Side-chain replacements in a minibinder against a Cellulomonas DUF2690 protein

The surface covered by the binder consisted of a stretch of β-strand and the loops around it, and it mixed aromatic and aliphatic side chains with small polar ones. It belonged to the DUF2690 domain-containing protein of Cellulomonas sp. JH27-2, possibly represented here by a single domain. The binder was an 81-residue miniprotein that met this surface mainly through two helices. All structures were modelled, and every effect on binding is a prediction drawn from those models, not a measurement.

Target sequence: MLTALRALRRPGALAFCIAMALGFTIAGPTSSSYAATCTYTGCSGKDPQSYGCSSGATTVREMSYLQVHLELRYSAKCHASWMRYTKTEIMYNTADNMVFDRYISAGNVGWVHQYSIYLWTGELSGWSKMIGSDATLRVGVWNSTNSSAVGGKTASYSAS

Starting binder sequence: MKLSLEELYKMLKNERKSMLKAVAYYDKVINNDSSSDKAKKEAELMKKDEIEDFKENWKMISKRTEKRLKLYLKEKGLSAV

In silico complex, binder last:
């Protein structure tokens, strides 16, 4: 579908509205710019950088396998976690995934790969979407062809 | 990527199985009257992400399989002409 470019004409009416707002500025409670834009399960499925969770985050688990380093990152501000990776080189000849897992105790389900990123991507660094802080989590390197943890996996982590 | 078409198929098959396992759990949460509204809302999002991630991986593998065949033919010096 062709989206027509909308030329935004800026008549002085908008400037007038802004000037009027100055006369009625209400100073609400000032908090530092560090307030989270999401918290707990409200962060699930969201990008940690766009939602302000990356600043001040800590690495709570980490591992290395060949040219890749995985971190399980936790934001106390957002009460949410994600997987961050770095590679020293692009890894083209592998079926391996970096996996961000959650543990499900109900019904003997066990570990589930919630987010997976192929090692053969062209990106030397990146991260997954978030999972809320009440989950039991790990990161690892998995071969999808035979469903095995060929690069290992971190010990589990639970923030709460 | 130098994986065979059979290996790529096995990857997608195993990833589909893993996705379906997660989806089944999230559906259990969504359909359980004892689940909180917050838990159901998160499960809906996580289920959607599982399915979307699998679909994107399928698409990426399918594209790279086509690119890989194209590169293989080029290396062998074959052309349509």
């Amino acid at each position: 579908m062709l989206t027509a470019l909308r030329a935004l004409r800026r008549p002085g009416a908008l400037a007038f509205c802004i000037a009027m707002a100055l006369g009625f500025t209400i100073a609400g409670p000032t908090s530092s710019s560090y307030a989270a834009t999401c918290t707990y399960t409200g962060c699930s499925g969201k990008d940690p950088q766009s939602y302000g969770c990356s600043s001040g985050a800590t690495t709570v688990r980490e591992m290395s396998y060949l040219q890749v380093h995985l971190e399980l990152r936790y934001s106390a501000k957002c009460h949410a976690s994600w997987m961050r990776y770095t590679k020293t080189e692009i890894m083209y000849n592998t079926a391996d995934n970096m996996v961000f897992d959650r543990y499900i105790s109900a019904g003997n389900v066990g570990w589930v790969h919630q987010y997976s990123i192929y090692l053969w991507t062209g990106e030397l660094s990146g991260w997954s979407k978030m999972i809320g802080s009440d989950a039991t989590l790990r990161v690892g390197v998995w071969n999808s062809t035979n469903s095995s943890a060929v690069g290992g996996k971190t010990a589990s982590y639970s923030a709460s | 990527m130098k994986l065979s078409l059979e290996e790529l198929y096995k990857m997608l098959k195993n990833e589909r199985k893993s996705m379906l396992k997660a989806v089944a759990y999230y559906d259990k949460v969504i359909n359980n009257d004892s689940s909180s509204d917050k838990a159901k809302k998160e499960a809906e999002l996580m289920k959607k992400d599982e399915i979307e991630d699998f679909k994107e991986n399928w698409k990426m593998i399918s594209k790279r399989t086509e690119k890989r065949l194209k590169l293989y033919l080029k290396e062998k010096g074959l052309s349509a002409v």

In each round, one or two replacements were made in the best design so far, called the reference, and the variant was compared with it. The starting design was the first reference.

Round 1 introduced A22Y, and computed binding went down sharply. In the first helix of the reference, A22 rested its methyl group against target V112. The tyrosine variant could not be placed on the target with confidence, so its contacts were unknown. A plausible inference is that the helix lay too close to the target strand here to admit an aromatic ring. The alanine was kept.

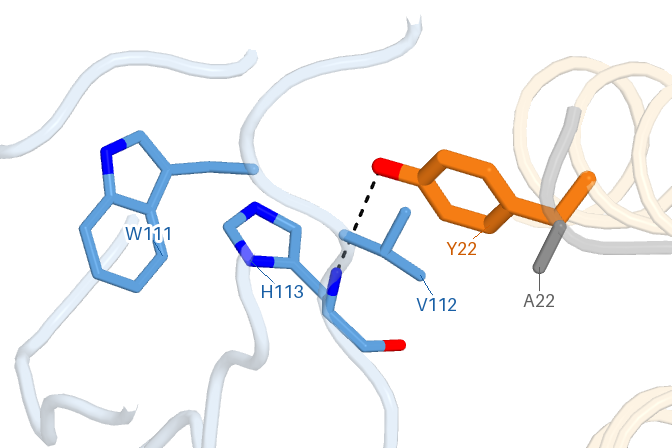
A22Y near target W111, V112 and H113, with the old side chain in gray, the new one in orange and target residues in blue. Dashes in these pictures mark polar contacts in a single prediction; the description keeps to bonds found in a majority of the models.

Round 2 combined L3T and I61L, for a predicted loss. L3, in the binder's N-terminal loop, had made a nonpolar contact with target A95, whereas threonine formed a hydrogen bond to target T94. Binder K2 also lost touch with target N93. In the second helix, leucine at position 61 lay against target Y118 and W120 just as isoleucine had. The contacts pointed more toward the loop, but neither replacement was tested alone, and both were discarded.

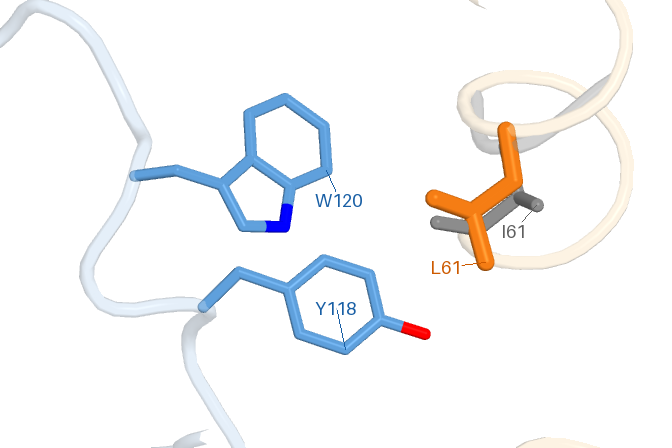
I61L beside target Y118 and W120.

In round 3, M11Y brought a large predicted loss. From the first helix, M11 had fitted among target A95, Y118 and S144. Tyrosine still reached Y118 and S144 and added a hydrogen bond to target N97, but it gave up A95. Binder E15 lost both its hydrogen bond and its packing with Y118, and binder M1 left target W120. The rigid ring probably disturbed an arrangement that flexible methionine could accommodate, so the reference stayed as it was.

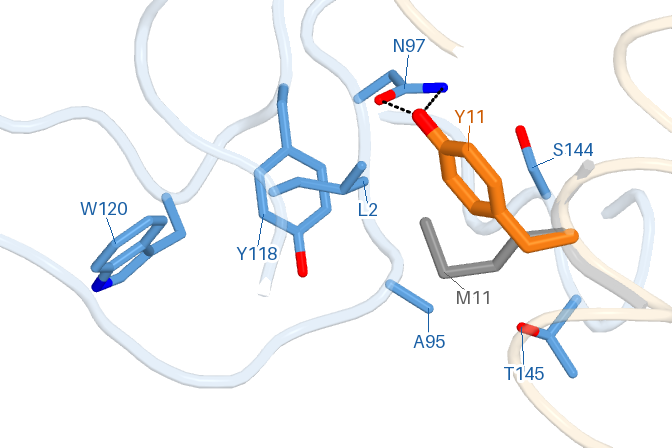
M11Y among target A95, N97, Y118, W120, S144 and T145.

Round 4 tested Y26L, which sent computed binding far down. The hydroxyl of Y26, in the first helix, had been hydrogen-bonded to target Q114. Leucine is shorter and has neither the hydroxyl nor the flat ring. Because the variant had no reliable binding position, the model could not show which feature mattered more. Tyrosine was retained.

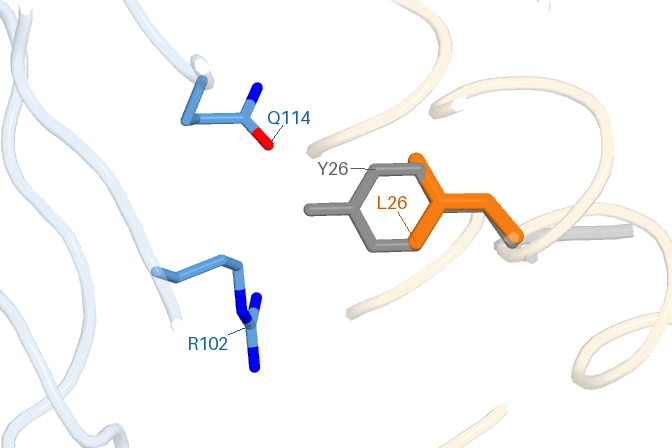
Y26L near target R102 and Q114, with the variant superimposed on the reference.

The replacement in round 5 was M46I, and the predicted loss was large. M46, in the second helix, had lain against target S44 and Q114 and formed a backbone hydrogen bond with Q114. No dependable complex emerged with isoleucine. Its side chain branches at the β-carbon, which puts bulk next to the backbone, and this may have obstructed the close approach to Q114. It was not carried forward.

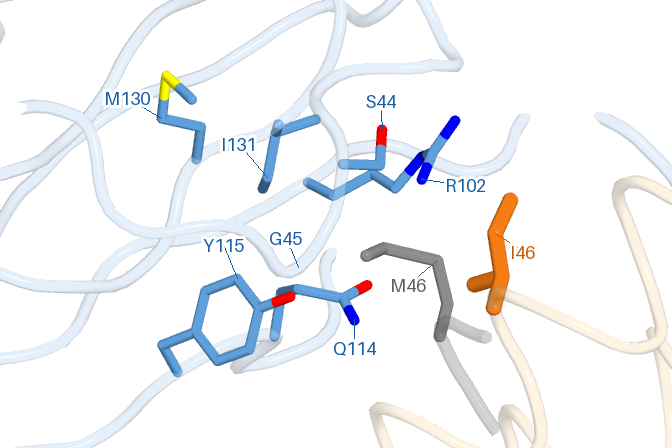
M46I with target S44, G45, R102, Q114, Y115, M130 and I131.

Round 6 paired L3P with E7Y, and computed binding fell steeply. L3 had contacted target A95, while E7, in the first helix, only grazed target T145. The variant's placement was too uncertain for new contacts to be assigned. Proline could have constrained the loop, or tyrosine could have crowded the start of the helix, but the two effects were not separable. Neither replacement was kept.

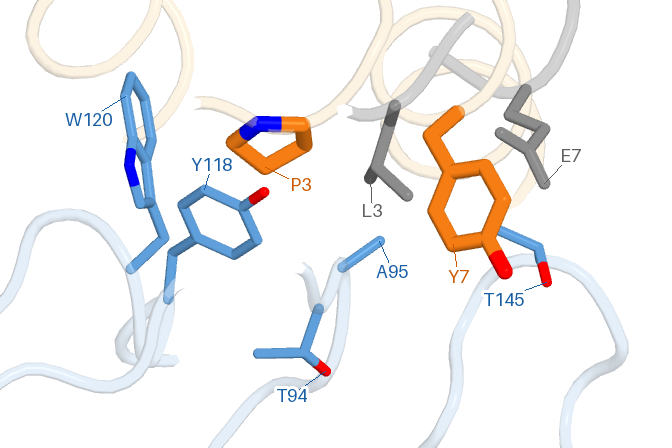
L3P and E7Y near target T94, A95, Y118, W120 and T145.

M11H and A22F were made together in round 7 and gave a large predicted loss. They removed the methionine that sat among target A95, Y118 and S144 and the alanine that faced target V112, and the resulting model was unreliable. Tyrosine alone had already been unfavorable at each position, so either ring might have been responsible. The pair was rejected.

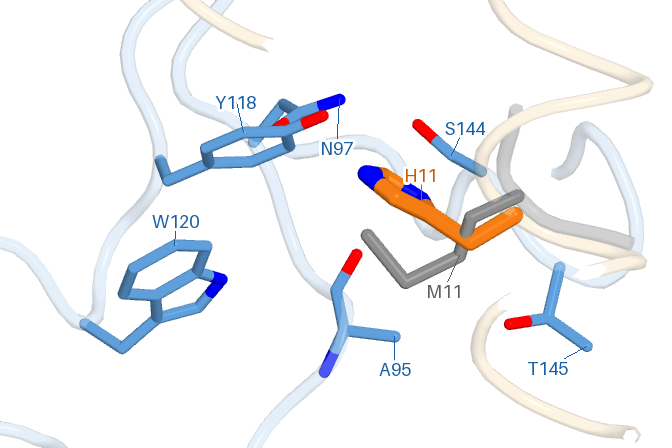
M11H among target A95, N97, Y118, W120, S144 and T145, with the variant superimposed on the reference.

Round 8 introduced Y26N and D53H, and computed binding again went down by a wide margin. Y26 had supplied the hydrogen bond to target Q114, and D53, in the second helix, had only brushed target Q114 and Y115. The variant did not settle into a credible position. Asparagine can form hydrogen bonds but, like leucine, lacks the reach and ring of tyrosine. That was consistent with round 4, although the histidine may also have contributed. The starting design remained the reference.

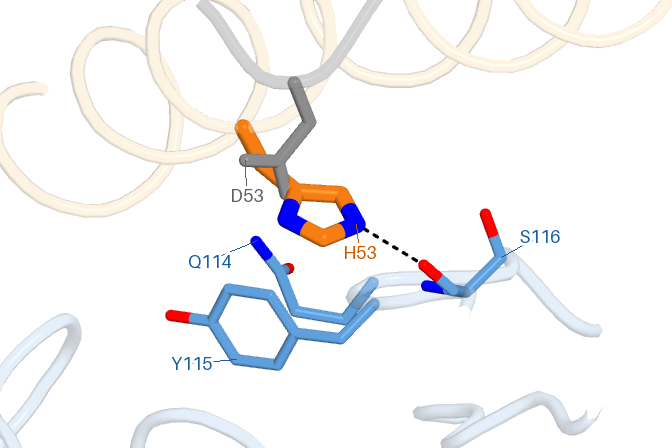
D53H next to target Q114, Y115 and S116.

In round 9, M46L and D49L together produced a predicted gain. D49, in the second helix, had packed against and hydrogen-bonded to target Y115 and formed a salt bridge with target K129. Leucine at 49 lay instead against target S44 and G45. Leucine at 46 only lightly touched target R102, Q114 and I131, a looser association than methionine had made.

The changes extended along the interface. Binder L3, M11 and Y25 gained contacts with target T94, W120 and A106, respectively, while the losses included the hydrogen bond from binder Y26 to target Q114. Exposed salt bridges often contribute little because water competes for both charges, and nonpolar packing over the S44–G45 loop may have been worth more. Neither leucine could be credited alone, and the double variant became the reference.

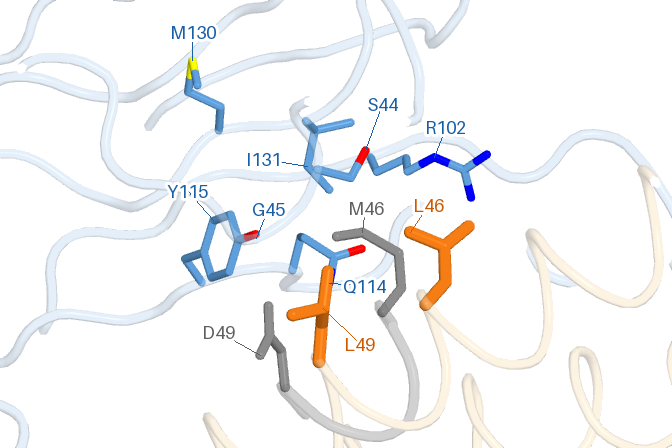
D49L and M46L with target S44, G45, R102, Q114, Y115, M130 and I131.

Round 10 made the replacement E42Y, with a large predicted loss. E42, in the second helix, had rested against target T41. Tyrosine preserved that contact and added a hydrogen bond to target S44, so the contacts did not explain the result. Removing a negative charge in the vicinity of target R102 was one possible cause. The glutamate stayed.

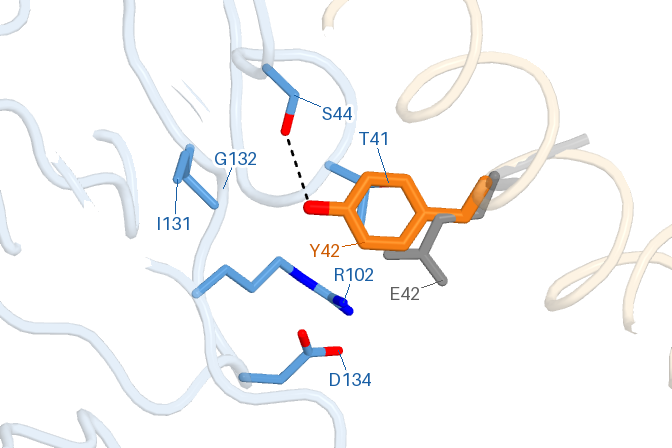
E42Y near target T41, S44, R102, I131, G132 and D134.

With K21N and L45R in round 11, computed binding dropped far below that of the reference. K21, in the first helix, had lain along target V109 and hydrogen-bonded to the backbone of V109 and W111. L45, in the second helix, had contacted target S44. The variant could not be positioned reliably. Asparagine offered less nonpolar surface than lysine, and arginine brought a positive charge near target R102, so either could have interfered. Both were set aside.

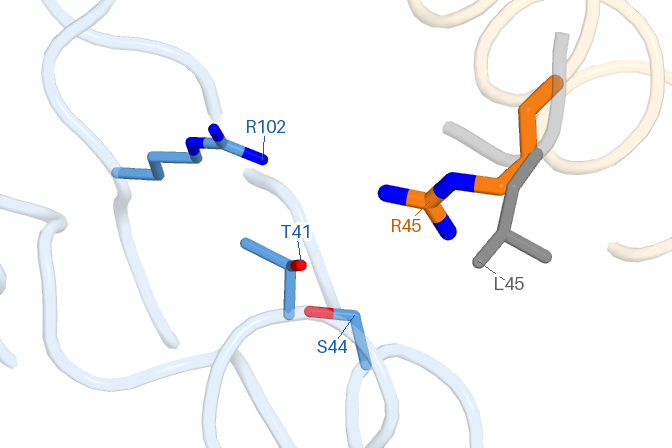
L45R near target T41, S44 and R102.

Round 12 tested K21F, and computed binding went up. Phenylalanine gave up the lysine's hydrogen bonds to the target backbone but covered both V109 and V112 of the target. Binder Y26 recovered its hydrogen bond to target Q114 while losing contact with target I104, and binder E15 lost its hydrogen bond to target N97. The two valines apparently rewarded a broad nonpolar face more than a charged hydrogen-bond donor. F21 joined the reference.

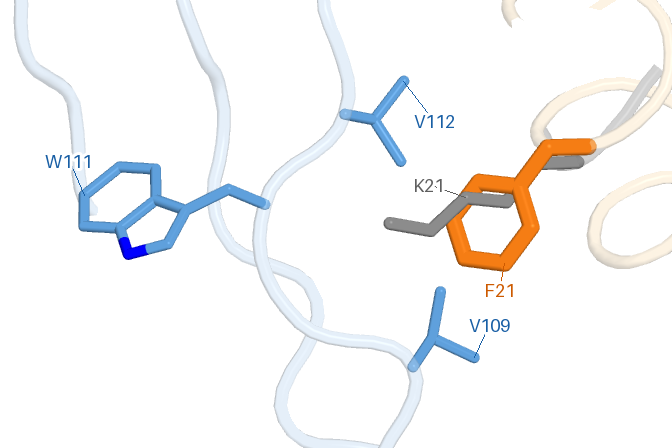
K21F beside target V109, W111 and V112.

In round 13, Y25G gave a predicted gain. Y25, in the first helix, had covered target I104, A106 and V109, whereas glycine scarcely reached I104 and V109. The adjacent binder residue Y26, however, now packed against target R102 and I104, and binder L8 met target W120. Glycine usually destabilizes a helix, but removing the ring may have let Y26 and the rest of the helix seat more closely. This variant became the reference.

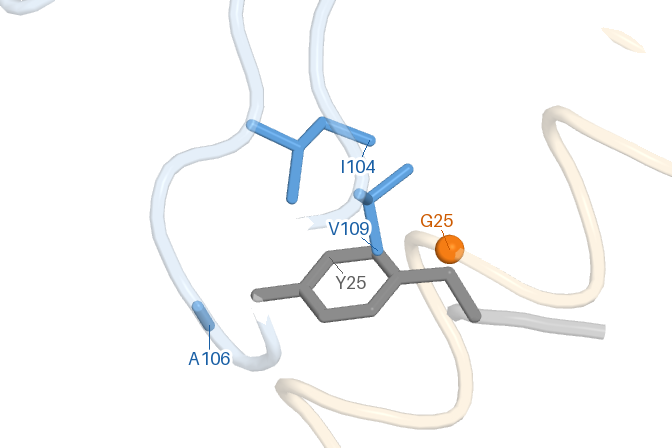
Y25G facing target I104, A106 and V109.

Round 14 combined K10M and L49N, and computed binding went down. Methionine at position 10, in the first helix, touched target T145 as lysine had. Asparagine at 49 exchanged the leucine's packing on target S44 and G45 for a hydrogen bond to target Y115, resembling the original aspartate. Binder L8 lost target W120, binder M11 lost target T145, and binder R64 lost its hydrogen bond to the backbone of target Y92. Taken with round 9, this suggested a preference for a nonpolar residue at 49, though neither round isolated it. The pair was not adopted.

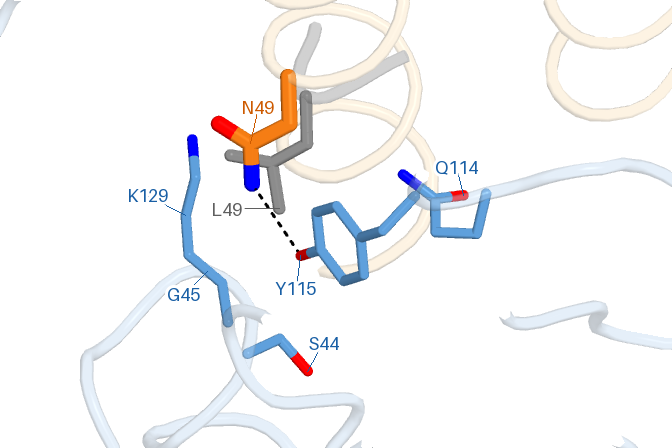
L49N with target S44, G45, Q114, Y115 and K129.

Round 15 applied M11Y to the updated reference, and the result was a predicted loss. By then M11 touched target A95, Y118, W120, S144 and T145. Tyrosine surrendered W120 and T145 while packing against and hydrogen-bonding to target N97. Binder E15 gained hydrogen bonds to target N97 and S144 but, as in round 3, parted from Y118. The recurrence suggested that the new polar contacts could not make up for disrupting the arrangement around Y118. Methionine was kept.

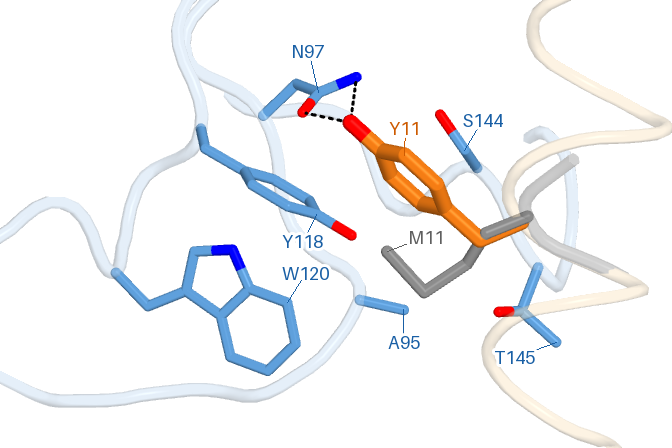
M11Y among target A95, N97, Y118, W120, S144 and T145.

M1F and K28Y, introduced in round 16, left computed binding essentially unchanged. Both methionine and phenylalanine at the binder's N-terminus only skimmed target N93. In the first helix, K28 had touched target V109, and tyrosine lay on target A106 and G107 instead. Binder K2 gained contact with N93 as binder L3 lost it, binder L8 left target W120, and binder N57 lost its hydrogen bond to the backbone of target S116. These shifts may have offset one another, and the reference was retained.

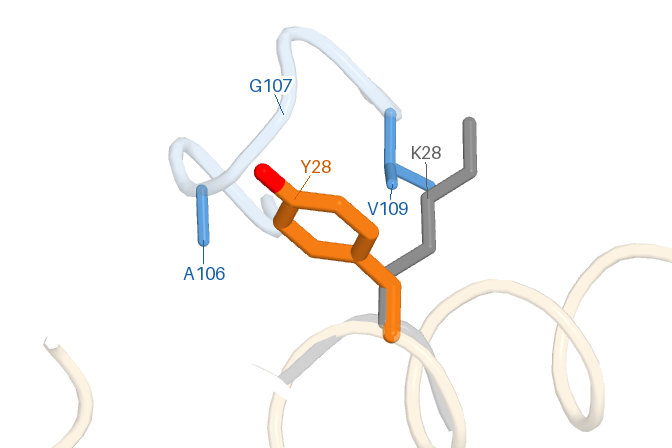
K28Y near target A106, G107 and V109.

Round 17 tested L46S, with no appreciable change in computed binding. In this reference, L46 packed against target R102 and Q114 and made a backbone hydrogen bond with Q114. Serine preserved the backbone bond and replaced the packing with a hydrogen bond to R102, while binder Y26 lost its packing on Q114. Position 46 therefore seemed not to require a large nonpolar side chain, and the earlier result with isoleucine more likely reflected its shape. Leucine remained in place.

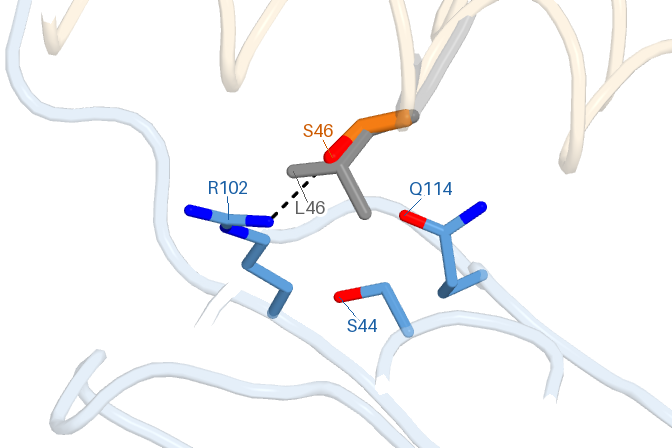
L46S with target S44, R102 and Q114.

The best design overall was the reference established in round 13, carrying K21F, Y25G, M46L and D49L. Its predicted binding was far above that of the starting design, and its interface was modelled with confidence.

Final binder sequence: MKLSLEELYKMLKNERKSMLFAVAGYDKVINNDSSSDKAKKEAELLKKLEIEDFKENWKMISKRTEKRLKLYLKEKGLSAV

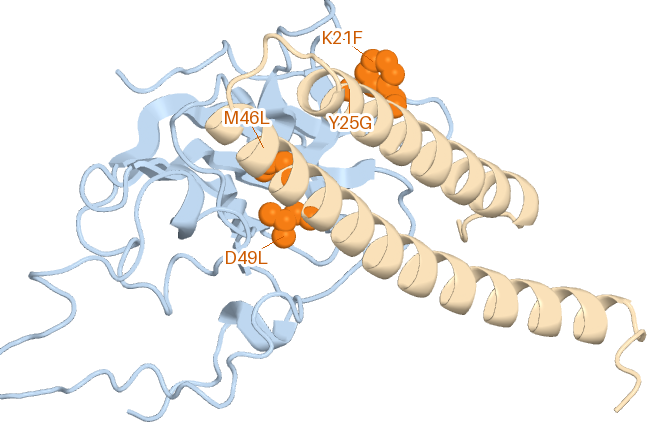
The whole final complex, with the target in pale blue, the binder in pale orange and side chains that differ from the start as orange spheres.

The predictions favored nonpolar coverage of two regions of the target. Around target A95, Y118 and W120, binder L3, L8, M11, M60 and I61 supplied flexible or aliphatic side chains, with methionine preferred over tyrosine at 11. Binder E15 hydrogen-bonded to target Y118, while N14, N57 and R64, which were never varied, added bonds to the target backbone. Around target I104, V109 and V112, the favored arrangement was phenylalanine at binder position 21, a small alanine at 22, glycine in place of tyrosine at 25, and a tyrosine at 26 that reached target R102 and Q114.

Along the second helix, the predictions favored glutamate at 42, which formed a salt bridge with target R102 in the final model despite the nearby like charge of target D134. Leucine or serine suited position 46, and leucine at 49 over target S44 and G45 had support only from paired replacements. The models argued against rings at 11 and 22, shorter side chains at 26, tyrosine at 42 and β-branched isoleucine at 46. A new hydrogen bond was not in itself a sign of better predicted binding, especially when it came at the expense of existing packing.